# A nanobody against a bacterial DUF1643 protein

The target is a bacterial DUF1643 domain-containing protein: MYRDAVISPCSRYRYSLTRKWGDGPQVLFVMLNPSTADATTDDRTIGRCISFADSWGFGSLVVGNLFAFRTPSPAELMSADEPVGPENDHWLEKLGEQASLTVAAWGNAGSYLGRAALVSPRLVRPHFLRLTSAGQPSHPLYVSGDTRPTPWEPQ

The starting nanobody, numbered sequentially rather than by an antibody scheme, is: QVQLVESGGGLVQAGGSLRLSCVVSGSLSGVPQMGWYRQAPGKQRELVAAILLETFLYYVDSVKGRFTISKDNAKKTVYLQMNSLKPEDTADYFCNLILNVLNREQVWGQGTQVTVSS

Backbone model:
Amino acid sequence: MYRDAVISPCSRYRYSLTRKWGDGPQVLFVMLNPSTADATTDDRTIGRCISFADSWGFGSLVVGNLFAFRTPSPAELMSADEPVGPENDHWLEKLGEQASLTVAAWGNAGSYLGRAALVSPRLVRPHFLRLTSAGQPSHPLYVSGDTRPTPWEPQ
Amino acid sequence: QVQLVESGGGLVQAGGSLRLSCVVSGSLSGVPQMGWYRQAPGKQRELVAAILLETFLYYVDSVKGRFTISKDNAKKTVYLQMNSLKPEDTADYFCNLILNVLNREQVWGQGTQVTVSS
Repeated sequence: MYRDAVISPCSRYRYSLTRKWGDGPQVLFVMLNPSTADATTDDRTIGRCISFADSWGFGSLVVGNLFAFRTPSPAELMSADEPVGPENDHWLEKLGEQASLTVAAWGNAGSYLGRAALVSPRLVRPHFLRLTSAGQPSHPLYVSGDTRPTPWEPQ
Repeated sequence: QVQLVESGGGLVQAGGSLRLSCVVSGSLSGVPQMGWYRQAPGKQRELVAAILLETFLYYVDSVKGRFTISKDNAKKTVYLQMNSLKPEDTADYFCNLILNVLNREQVWGQGTQVTVSS
């Protein structure tokens, strides 16, 4: 399996994470923010995304985030001075152009600082796994493993 | 065991068209990926076109706008319509079903030769 990640020189931001285990098109997952996964290490969320993409017949995924700031802590994210990251919007655009399909999966916290509303209309061929009662795309860990992506028309 | 039989290859002049067919001995329903690979002499096999999620179509950049992949579930057949053929399209073409990408659980046909003369 090919493994890569783009991490800022200061190590505080992860702009992309790539996994490739087969040929063909790439799916982009856009989540809230990076936790512990890096170029060589998967966490439970990345493992779940691989399982989804594999079950859909994809051999490659890339992960982007509404906020590039690396933390497992929601409180730390909300106290960070620059949680988005200076290169994150550039990376989201680049990843969207390269991917064949985009799955939004950032949860209700995506409304923080208006990020979901700012990013959603710029996503290329956006999809979701499930919507929360608040209309936000659910995190992959809270969705049944046999779920297929649904085309999304975000507000 | 699922078997794949390709047909429709042959010799064609540049600018011409060919339609490849791949007859499958099993059901096409629920197969995550089905597609066409090609391999030119001395080169590695490359994915040319695929159907994912029953309806999502993938094409390698070099064939976009010229090739069309399709399937017919009732006939258990996968097709590749190849238009505006170029000498660079000369290769053995292989039909492929992928049941699980991560575990490389897949089935291959024996291939059909396409030769495009200038």

All structures here are computed, so every effect on binding is a prediction rather than a measurement.

## The CDR2 face and its CDR1 neighbor

The first candidate carries L53K in CDR2, and predicted binding is sharply reduced. The binder's Leu53 rests against the target's Trp56 and Pro149, whereas the lysine variant has no reliable placement on the target. These nonpolar rings probably suit a branched hydrocarbon better than a flexible chain whose charged tip needs water.

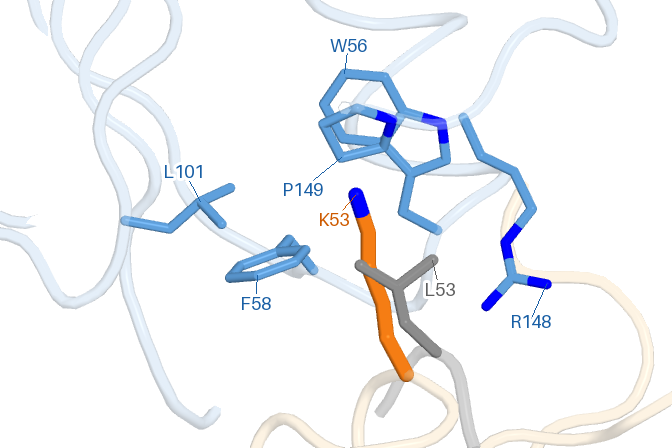
L53K is overlaid on the earlier pose near the target's Trp56, Arg148 and Pro149, with the old side chain gray, the new one orange and target residues blue. Dashes in these pictures mark polar contacts in a single prediction; the text goes by what most predictions agree on, which may be fewer bonds.

With F56Y, also in CDR2, the nanobody is expected to be a much weaker binder. Its Phe56 lies against the target's Pro25 and Ser100, but with tyrosine the modeled complex becomes uncertain. The only addition is a hydroxyl, which may lack room or a hydrogen-bonding partner.

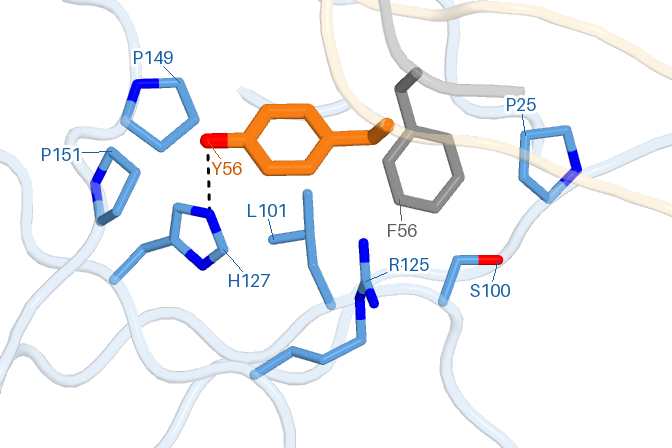
F56Y is shown with target residues including Pro25, Ser100 and Leu101.

The next candidate combines P32L in CDR1 with Y58A in CDR2, and predicted binding is greatly reduced. The binder's Pro32 only grazes the target's Ser55, Trp56 and Gly57, while its Tyr58 covers the target's Gly24 and Pro25. No dependable pose emerges for the double mutant. Losing either proline's rigidity or tyrosine's broad ring could be responsible, and this candidate cannot separate the two.

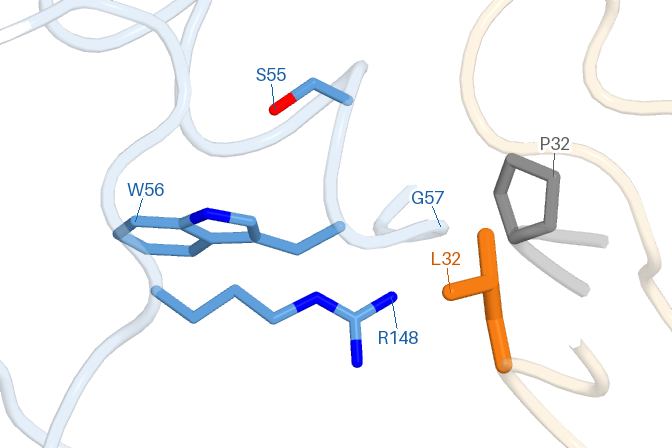
P32L is shown beside the target's Ser55, Trp56, Gly57 and Arg148.

F56G, in CDR2, is expected to give a far weaker binder. Glycine removes the ring that meets the target's Pro25 and Ser100, loosens the backbone and leaves the docking unresolved. Taken with the tyrosine result, this suggests that the site needs a nonpolar ring of just the right dimensions.

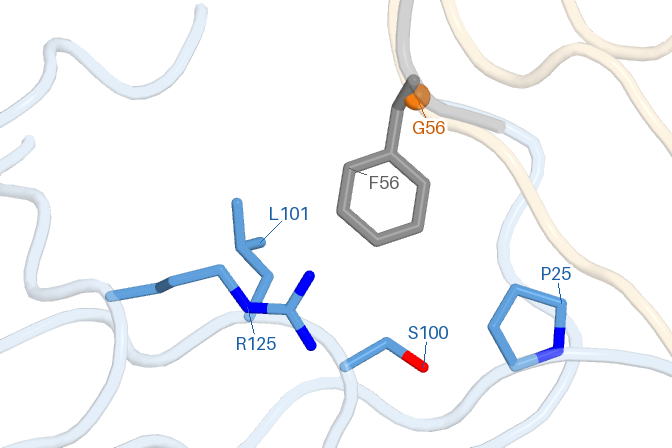
F56G is superimposed on the earlier pose near the target's Pro25, Ser100 and Leu101.

Predicted binding is also heavily reduced by L52V. The binder's Leu52, in CDR2, nestles among the target's Pro25, Gly57 and Phe58, and the valine variant finds no convincing fit. Valine is hydrophobic too, but it is a carbon shorter and may not reach far enough to fill this space.

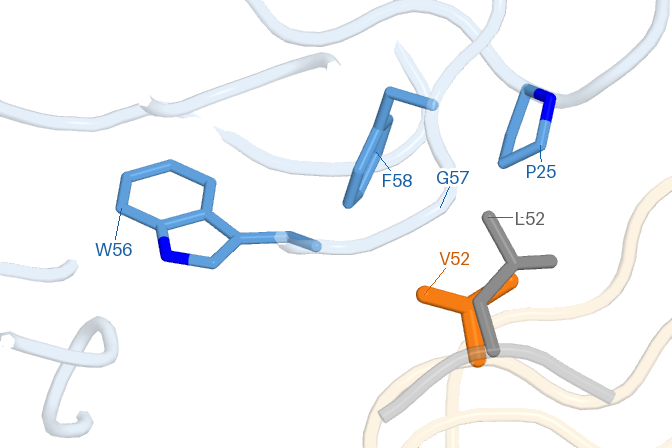
L52V is shown among the target's Pro25, Trp56, Gly57 and Phe58.

## Along the target's helix and adjoining loops

In CDR3, V101S leaves predicted binding much reduced. The binder's Val101 presses its side chain against the target's Trp21 and Gly57, and its backbone hydrogen-bonds to the target's Asp54. With serine, the binding mode is uncertain. Serine could in principle make the same backbone bond, so the likelier cause is the loss of nonpolar surface beside the tryptophan.

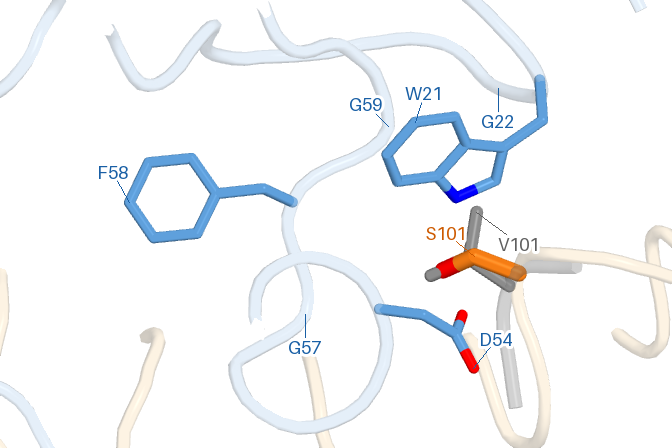
V101S is shown with target residues including Trp21, Asp54 and Gly57.

The candidate with Y58R in CDR2 is expected to be a considerably weaker binder. The binder's Tyr58 lies over the target's Gly24 and Pro25, and the arginine variant cannot be placed with confidence. Glycine and proline offer a shallow, uncharged surface that plausibly favors an aromatic ring. Y58A also removes that ring, although its effect is entangled with that of P32L.

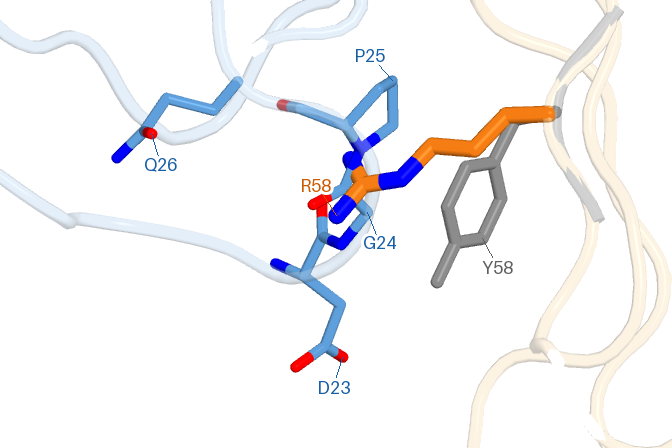
Y58R is overlaid on the earlier pose beside the target's Asp23, Gly24, Pro25 and Gln26.

When Q33W in CDR1 is paired with L102K in CDR3, predicted binding is strongly reduced. The binder's Gln33 hydrogen-bonds to the backbone of the target's Gly57. Its Leu102 touches the target's Trp21 and makes a backbone hydrogen bond to the target's Asp54. The double mutant has no settled pose, perhaps because tryptophan crowds a polar site, because lysine disrupts a nonpolar contact, or both.

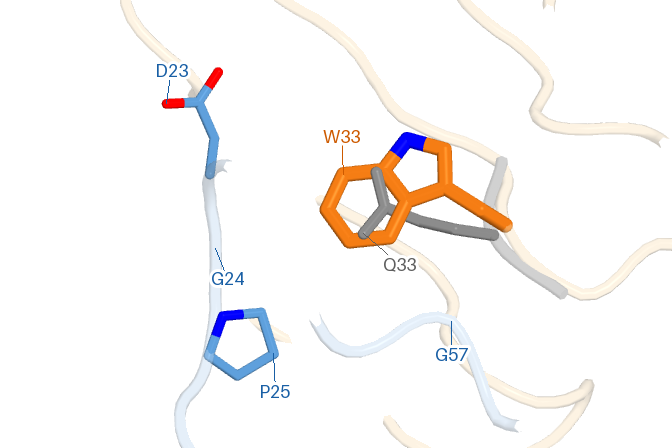
Q33W is superimposed on the earlier pose near the target's Asp23, Gly24, Pro25 and Gly57.

P32H, in CDR1, is expected to make a much weaker binder. The binder's Pro32 merely brushes the target's Ser55, Trp56 and Gly57, yet the histidine variant lacks a credible docking arrangement. Such light contacts do not explain so large a loss. Proline may hold the loop in shape, or a bigger side chain may not fit, and either reading is compatible with the earlier candidate containing P32L.

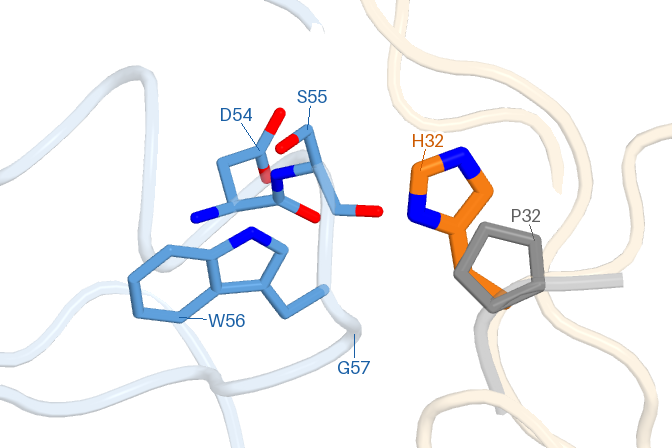
P32H is overlaid on the earlier pose beside the target's Asp54, Ser55, Trp56 and Gly57.

With L102I in CDR3, predicted binding is severely reduced. The binder's Leu102 meets the target's Trp21 through its side chain and the target's Asp54 through its backbone, while isoleucine yields no trustworthy complex. The two residues are isomers, so shape is the likely issue: branching next to the backbone may disturb the loop or its fit against the tryptophan. The starting nanobody remains the running best.

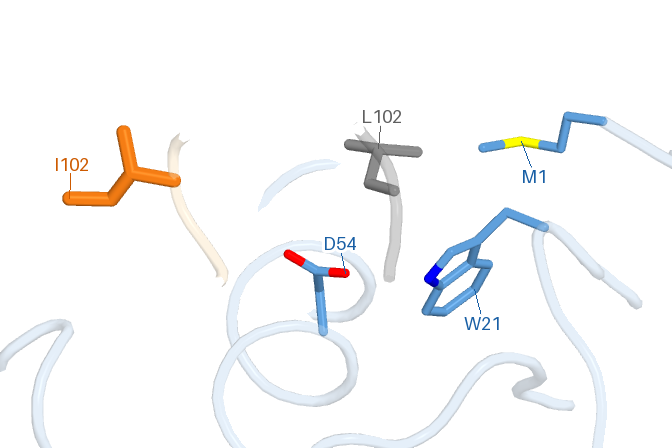
L102I is superimposed on the earlier pose near the target's Met1, Trp21 and Asp54.

## CDR1 and the periphery of the site

For the CDR2 mutation L57T, predicted binding is improved. Neither leucine nor threonine at this binder position keeps a steady contact with the target, so the contacts do not account for the gain. Threonine is more polar and suits extended backbones, and it might help support the neighboring Phe56 and Tyr58 of the binder. This candidate becomes the running best.

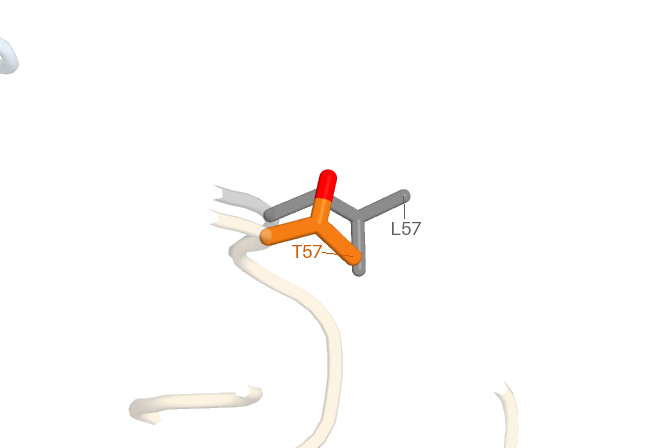
L57T is shown alone, with no target residue close enough to be drawn.

Adding Q33R in CDR1 is expected to give a much stronger binder. Like the glutamine it replaces, Arg33 hydrogen-bonds to the backbone of the target's Gly57. It also lies against that glycine, hydrogen-bonds to the backbone of the target's Asp23 and forms a salt bridge with the aspartate's side chain. A contact between the binder's Phe56 and the target's Phe58 is lost.

Arginine's length and positively charged, hydrogen-donating tip probably let it tie two target loops together, where glutamine engages only one. The running best now carries L57T and Q33R.

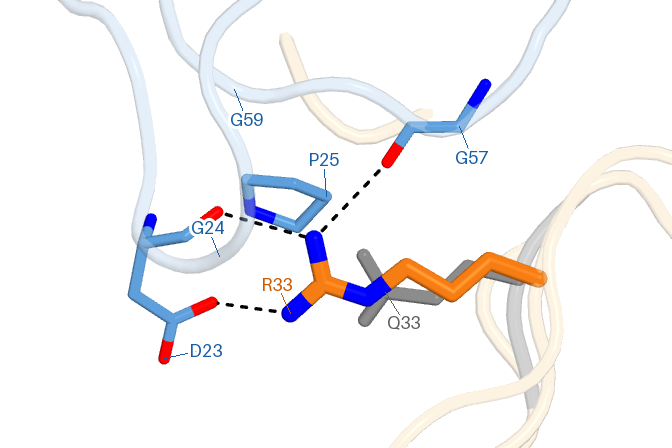
Q33R is shown with the target's Asp23, Gly24, Pro25, Gly57 and Gly59.

G30N, also in CDR1, leaves predicted binding essentially unchanged. Neither glycine nor asparagine at this binder position engages the target consistently, which fits a peripheral site with room for a small polar group. The mutation is not carried forward.

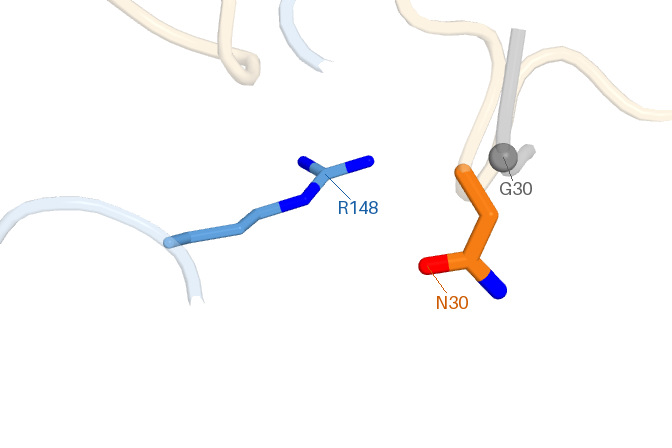
G30N is shown near the target's Arg148.

## Around target residues Asp54 to Gly59

With N100S and N103Q together in CDR3, predicted binding is improved over the running best. The binder's Ser100 keeps the hydrogen bond that its asparagine made to the target's Asp54, while position 103 has no lasting target contact before or after. Nearby, the binder's Val101 trades the target's Gly57 for Gly22 and Gly59, and the binder's Leu102 now also rests against Asp54.

The loop appears to settle into a closer fit, though neither mutation can be credited alone. Both join the running best.

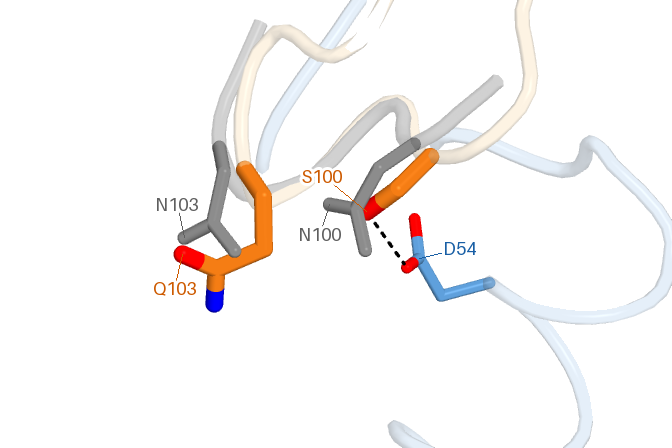
N100S and N103Q are shown with the target's Asp54.

The CDR2 mutation L52F is expected to give a binder of about the same strength. Phenylalanine keeps leucine's contacts with the target's Pro25 and Phe58 and exchanges the target's Gly57 for Ser100. The binder's Phe56 gives up the target's Pro25 and Ser100 for Leu101. The binder's Leu53 gains the target's Phe58, and its Pro32 loses the target's Trp56.

These gains and losses seem to cancel. Alongside L52V, the result suggests that this position tolerates extra nonpolar bulk more readily than a shorter side chain. The running best keeps Leu52.

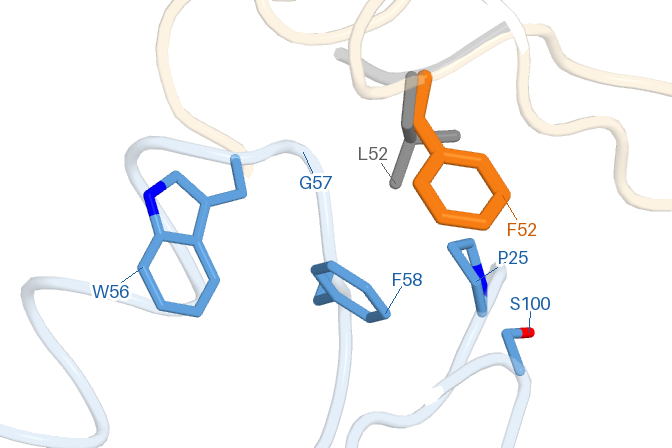
L52F is shown among the target's Pro25, Trp56, Gly57, Phe58 and Ser100.

Under R33S in CDR1, predicted binding is drastically reduced. Arginine's salt bridge to the target's Asp23 disappears, as do its hydrogen bonds to the backbone of Asp23 and Gly57, and serine only skims the target's Trp56 and Gly57. The pose shifts: the binder's Pro32 loses its fit against the target's Ser55 and Trp56, and the framework's Tyr37 loses its hydrogen bond to Asp23. Serine is presumably too short to span the gap, which implies that arginine also helps position its neighbors. Arg33 is retained.

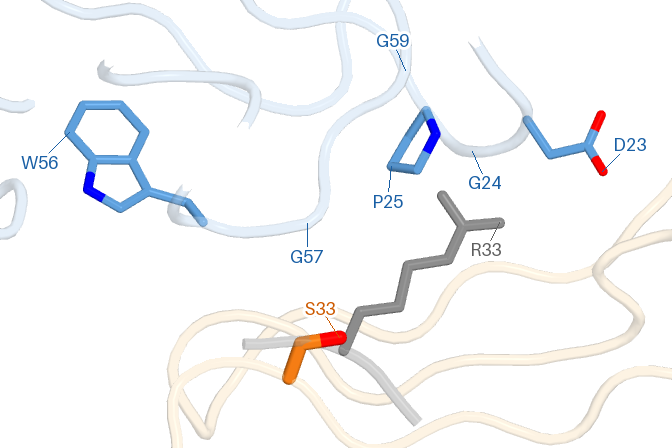
R33S is shown with target residues including Asp23, Trp56 and Gly57.

## The assembled interface

The best design overall carries Q33R, L57T, N100S and N103Q. It has a confidently modeled interface and is expected to be a far stronger binder than the starting nanobody.

Its sequence is: QVQLVESGGGLVQAGGSLRLSCVVSGSLSGVPRMGWYRQAPGKQRELVAAILLETFTYYVDSVKGRFTISKDNAKKTVYLQMNSLKPEDTADYFCNLILSVLQREQVWGQGTQVTVSS

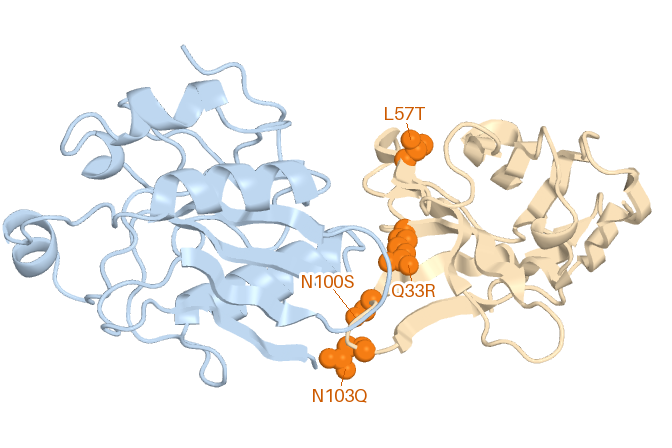
The whole final complex is shown with the target pale blue, the binder pale orange and the side chains that differ from the start as orange spheres.

The predictions favor a binder that engages two aspartates on this target. The target's Asp23 is best met by a long, positively charged arginine at binder position 33, which also reaches the backbone of the target's Gly57, with the framework's Tyr37 and Leu47 alongside. The target's Asp54 takes hydrogen bonds from a small polar residue at binder position 100 and from the backbone at 101 and 102.

Around these polar anchors, the predictions favor closely fitted nonpolar surfaces. The binder's Val101 and Leu102 cover the target's Trp21, and its Leu53 lies against the target's Trp56, Arg148 and Pro149. The target's Pro25 is enclosed by the binder's Phe56, Tyr58 and a leucine or phenylalanine at 52. Proline is preferred at binder position 32, and threonine at 57 despite its lack of steady contact.

The changes to avoid are positive charge at binder positions 53 and 58, a short side chain at 33 or 52, serine at 101 and histidine at 32. Chemical resemblance is no safeguard here, since even F56Y and L102I greatly reduce predicted binding.